Target, chorismate mutase from Anaeromyxobacter: MRGIRGATQIDANSVLAMEDGVAELCHAINDANGITQDEIVWAIFTVTHDLDADFPARAARVKGGWDRVPMICSREVPVPGSLPRTVRVLAHVDSGTPADARHVYLRGAKVLRPDLHK

Starting binder, a nanobody (VHH): QVQLVESGGGLVQAGGSLTLSCVASGRTSDIVAAGWFRQAPGKEREFVAAIYFSNGSKNYADSVKGRFTISRDDAKNTVYLQMNSLKPEETAVYYCAAIAGYDDDDDDFYKVYWGQGTQVTVSS

The site centred on the target's hydrophobic V111, L112 and P114, with L83 nearby and the charged R5, R85, R88, K110, R113 and D115 around them. The nanobody met it with all three CDR loops and part of its framework. Numbering is sequential along each chain and follows no antibody scheme. All structures and binding effects here were computed, and none is an experimental finding.

## Variant 1: N59→T

With N59→T in CDR2, predicted binding was essentially untouched. The asparagine had hydrogen-bonded to target K110 and H117, whereas threonine kept only the packing against K110 and P114. Those hydrogen bonds apparently added little. The parent sequence stayed.

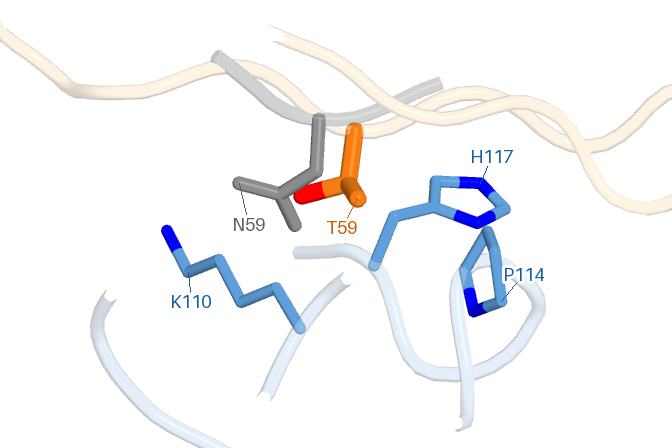
N59→T, with the old side chain gray, the new one orange, and target K110, P114 and H117 blue. In every panel, a dashed line is a polar contact in that particular model; the text follows the consensus of the predictions, so the two can differ.

## Variant 2: I99→P

Versus the parent sequence, the CDR3 variant I99→P was predicted to be a far weaker binder. Isoleucine had rested against target V111 and L112. The mutant could not be placed reliably, so its contacts were unknown, but proline may have both removed hydrophobic packing and distorted the base of the loop. I99 was retained.

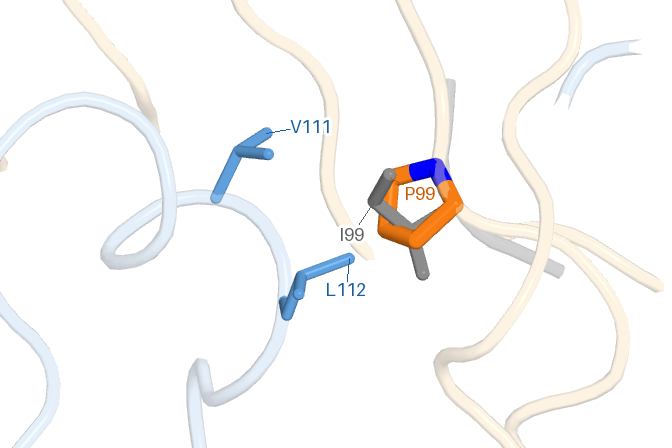
I99→P beside target V111 and L112.

## Variant 3: A33→S and Y52→H

The takeaway for A33→S in CDR1 with Y52→H in CDR2 was that modelled binding improved greatly. Serine kept alanine's contact with target P114 and added a hydrogen bond to the backbone of target V111. Histidine lay against target P114 and D115, as tyrosine had. A small hydroxyl can satisfy a backbone polar group without crowding it, which made the new bond a plausible cause, though neither mutation was tested alone. The pair entered the parent sequence.

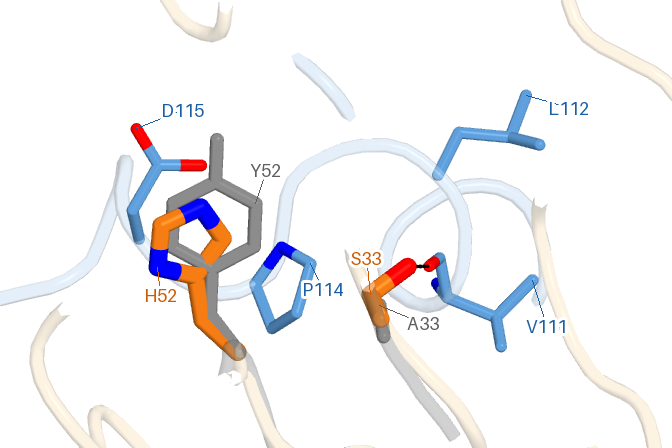
A33→S and Y52→H with target V111, L112, P114 and D115.

## Variant 4: A34→F

The CDR1 mutant A34→F looked like a step backward in the prediction. Both residues only grazed target V111, so the contacts did not explain the loss. The large ring may have fitted poorly within the nanobody itself. It was not kept.

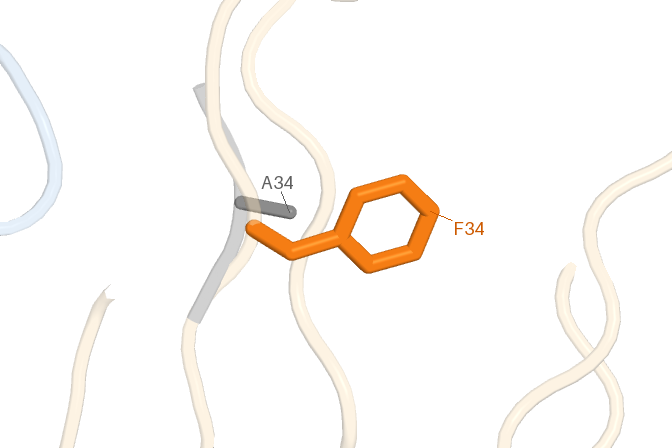
A34→F, with no target residue near enough to draw.

## Variant 5: A34→D and D105→Y

With A34→D in CDR1 and D105→Y in CDR3, binding was expected to be severely compromised. Binder A34 had hardly met the target, while D105 had made a salt bridge and a backbone hydrogen bond with target R113. No dependable complex emerged for the variant. Either a charge placed within the fold or the exchange of an acid for a bulky ring could have been responsible. Both were discarded.

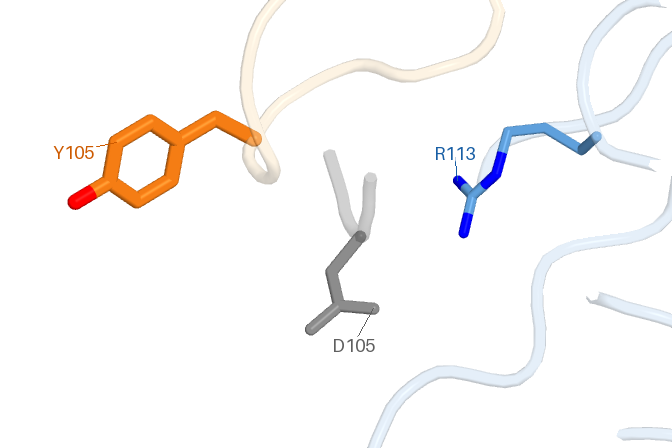
D105→Y near target R113, with the variant laid onto the parent's pose.

## Variant 6: D105→E

Against the parent sequence, D105→E was predicted to bind about equally well. The longer acid gave up both interactions with target R113 and made a backbone hydrogen bond to target R5. That particular salt bridge therefore seemed replaceable. The parent kept D105.

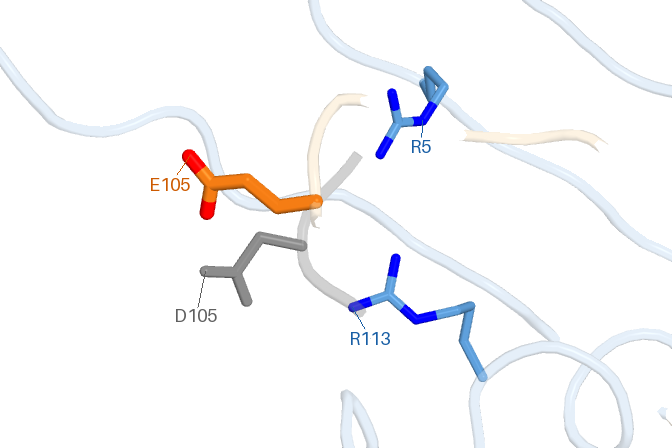
D105→E with target R5 and R113.

## Variant 7: S57→N and D108→N

For S57→N in CDR2 with D108→N in CDR3, computed binding deteriorated sharply. N57 stayed against target D115 and gained a hydrogen bond to its backbone. Binder D108 had formed salt bridges with target R5 and R88, but the neutral N108 held no lasting contact. Lost charge pairing may have contributed, as may the larger residue at 57, and the two could not be separated. Neither was carried forward.

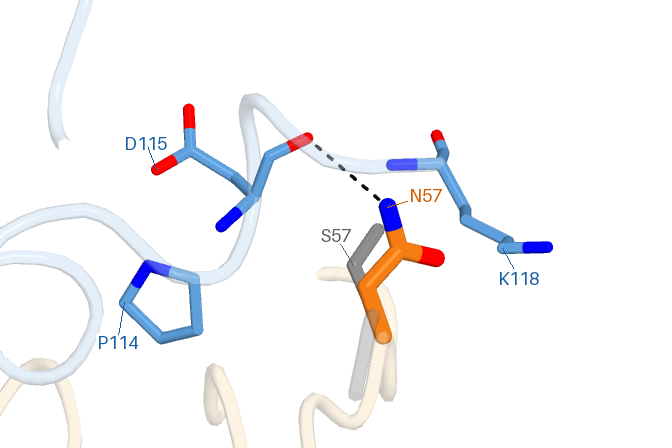
S57→N with target P114, D115 and K118.

## Variant 8: N59→Y and D106→K

Frankly, N59→Y in CDR2 with D106→K in CDR3 looked like a large step backward in the model. Tyrosine still touched target K110 but lost P114. Lysine gave up the salt bridge to target R5, and binder D108 lost its own bridge to that arginine. Binder F47 and I99 also lost some packing, although D107 gained a backbone hydrogen bond to R5. Repulsion between lysine and arginine was a reasonable suspect, but was not isolated. The parent sequence stood.

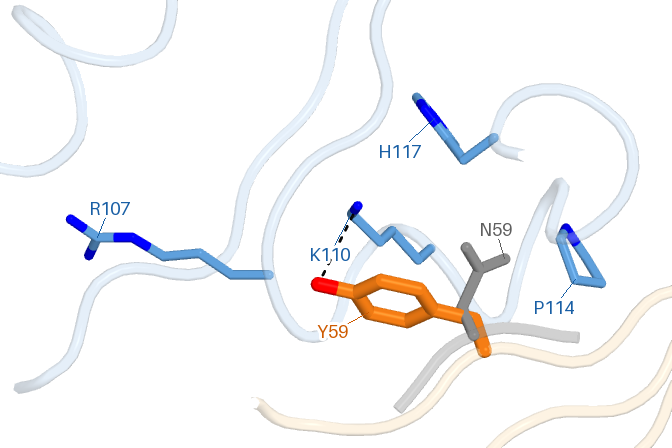
N59→Y with target R107, K110, P114 and H117.

## Variant 9: S33→A and Y110→F

With S33→A in CDR1 and Y110→F in CDR3, predicted binding was compromised. Each mutation removed a hydroxyl and its hydrogen bond, from S33 to the target's V111 backbone and from Y110 to target R88. Packing survived at both positions, and phenylalanine also reached target R113. This suggested that at least one hydroxyl mattered, and both were retained.

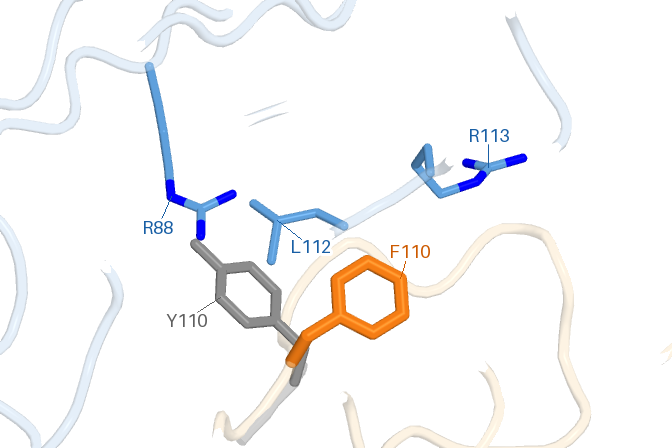
Y110→F with target R88, L112 and R113.

## Variant 10: H52→R

Versus the parent sequence, the CDR2 variant H52→R was predicted to be the stronger binder. Arginine preserved the packing against target P114 and D115, adding a salt bridge to D115 and a hydrogen bond to the target's L112 backbone. Its reach and charge apparently outweighed the nearness of the positive target R113. Elsewhere, binder D107 gained a bridge to target R5 while D108 lost one to R88. R52 joined the parent sequence.

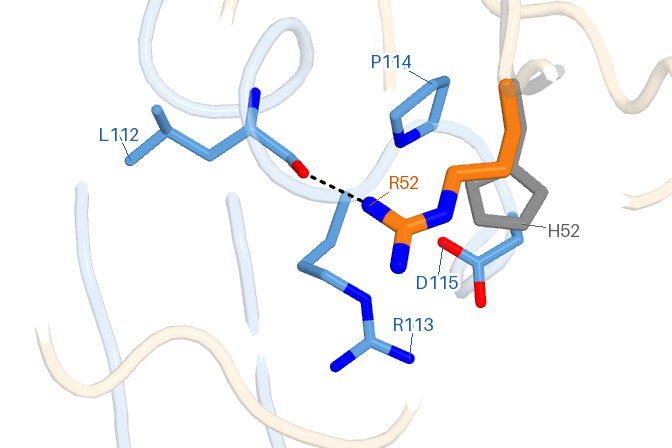
H52→R with target L112, R113, P114 and D115.

## Variant 11: Y110→H and K111→R

The takeaway for Y110→H with K111→R, both in CDR3, was that predicted binding improved. Histidine kept the contact with target L112, added S82 and hydrogen-bonded to the L83 backbone. Arginine settled against target G81, whereas lysine had lacked a stable partner.

Binder V112 also gained a backbone-to-backbone hydrogen bond with target G81 and packing against L83, while binder W114 and F37 lost their respective contacts there. CDR3 seemed to have taken over this target loop from the framework, though neither mutation could be credited alone. Both were carried forward.

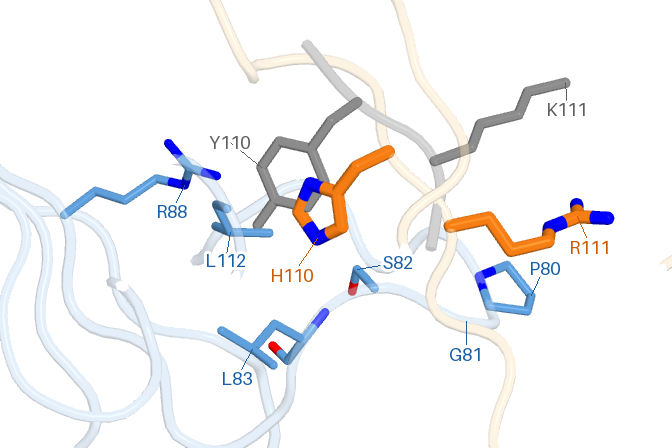
Y110→H and K111→R with target P80, G81, S82, L83, R88 and L112.

## Variant 12: I51→P and R111→I

The mutant combining I51→P in CDR2 and R111→I in CDR3 looked like a major setback for predicted binding. Binder I51 had only brushed target P114, and R111 had lain against target G81. The variant gave no trustworthy pose. Proline may have disrupted the strand leading to binder R52, but the loss of arginine could also have counted. Both were dropped.

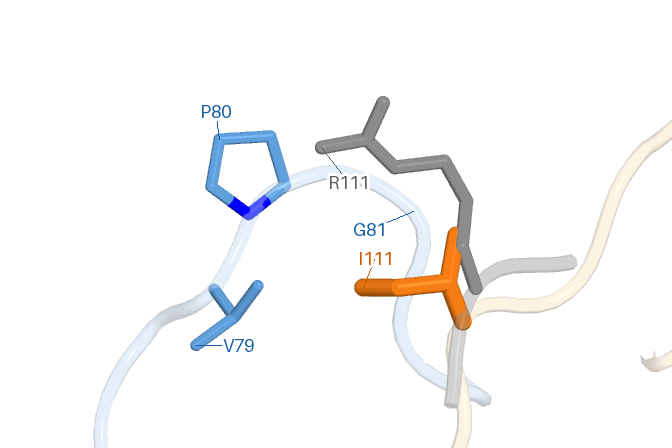
R111→I with target V79, P80 and G81.

## Variant 13: G56→S

With G56→S in CDR2, modelled binding was about unchanged. Neither residue engaged the target consistently, which probably explained the tolerance. Binder H110 picked up a contact with target L83 without evident benefit, and the parent sequence stayed.

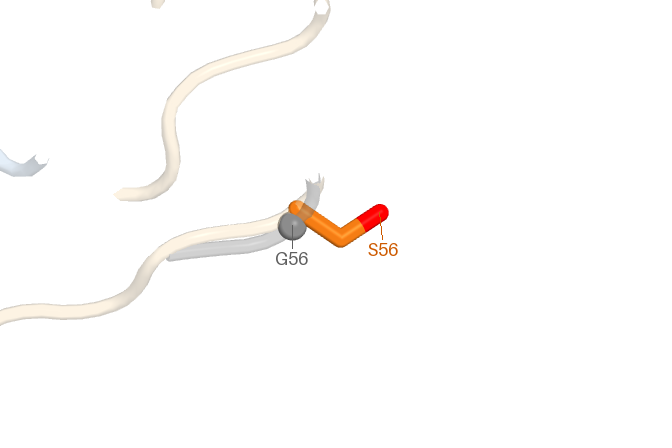
G56→S, with no target residue close enough to show.

## Variant 14: I51→L and D105→P

Compared with the parent sequence, I51→L in CDR2 with D105→P in CDR3 gave a weaker predicted binder. Position 51 remained at the fringe of target P114. Proline kept the backbone hydrogen bond to target R113 and added one to R5, but binder D107 lost its salt bridges to target R5 and R88. A stiffer loop may have displaced that acid, although leucine could not be excluded. Neither was kept.

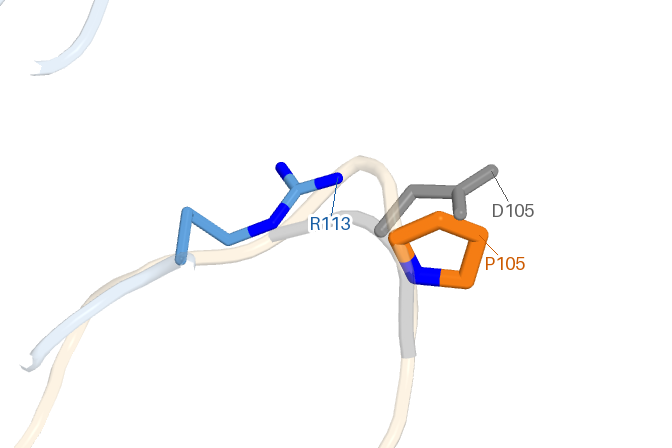
D105→P beside target R113.

## Variant 15: V112→I

For V112→I in CDR3, computed binding deteriorated greatly. Isoleucine still touched target L83 but lost the backbone pairing with target G81. Binder R52 and I99 also lost their contacts with target L112, while F37 and W114 returned to L83. One extra methylene apparently shifted the fit well beyond its own position. Valine stayed.

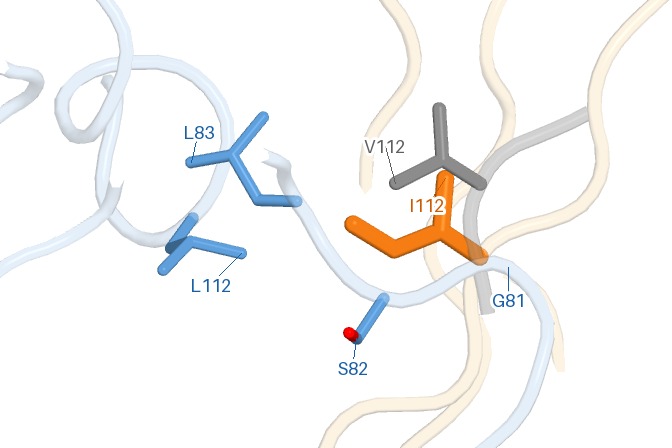
Binder V112→I with target G81, S82, L83 and L112.

## Variant 16: D108→S and R111→T

Honestly, D108→S with R111→T, both in CDR3, looked like a wash in the prediction. Serine lost the salt bridge to target R5, and threonine scarcely reached target G81. Binder D107 gained a backbone hydrogen bond to target R88 and H110 gained packing against L83, perhaps compensating. Neither D108 nor R111 thus seemed essential in this background, a caution against blaming variant 7 on charge alone. The parent sequence was unchanged.

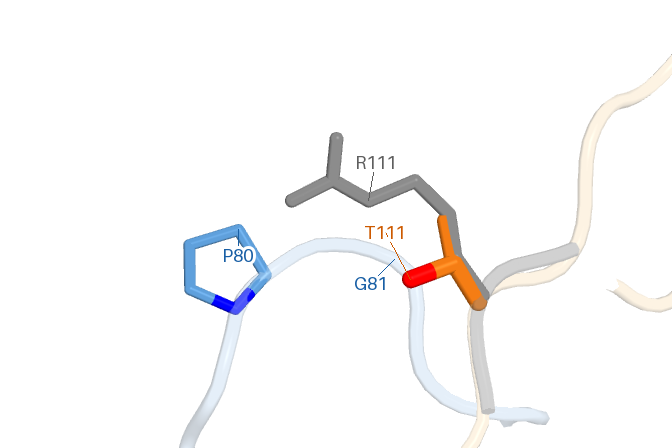
R111→T with target P80 and G81.

## The resulting design

The best design was variant 11, carrying A33→S, Y52→R, Y110→H and K111→R. It was predicted to bind far better than the start, with a confidently modelled interface.

Final sequence: QVQLVESGGGLVQAGGSLTLSCVASGRTSDIVSAGWFRQAPGKEREFVAAIRFSNGSKNYADSVKGRFTISRDDAKNTVYLQMNSLKPEETAVYYCAAIAGYDDDDDDFHRVYWGQGTQVTVSS

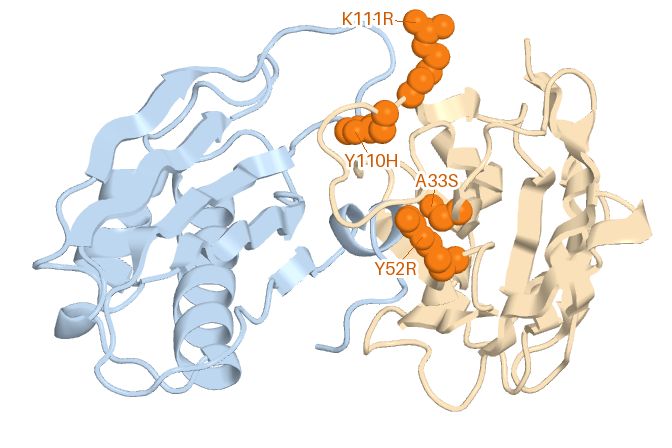
The whole final complex, with the target pale blue, the binder pale orange and the side chains that differ from the start as orange spheres.

## What this target wanted

The predictions favored hydrophobic cover over target V111, L112 and P114, supplied by binder F37, F47, A50 and I99. Around it they favored hydrogen bonds to the target's backbone, from a small hydroxyl at binder position 33, a long arginine at 52 and histidine at 110, although only the arginine was tested alone. Binder position 112 suited valine, which allowed backbone pairing with target G81.

Acidic CDR3 residues, notably D106 and D107, complemented target R5 and R88, while binder E44, never varied, paired with target R85. Binder positions 56, 59, 105, 108 and 111 each tolerated at least one replacement.

The predictions disfavored proline at binder position 99, an aromatic ring at 34 and even slightly more bulk at 112. Paired mutations also argued, less directly, against proline at 51 or 105 and a positive charge at 106.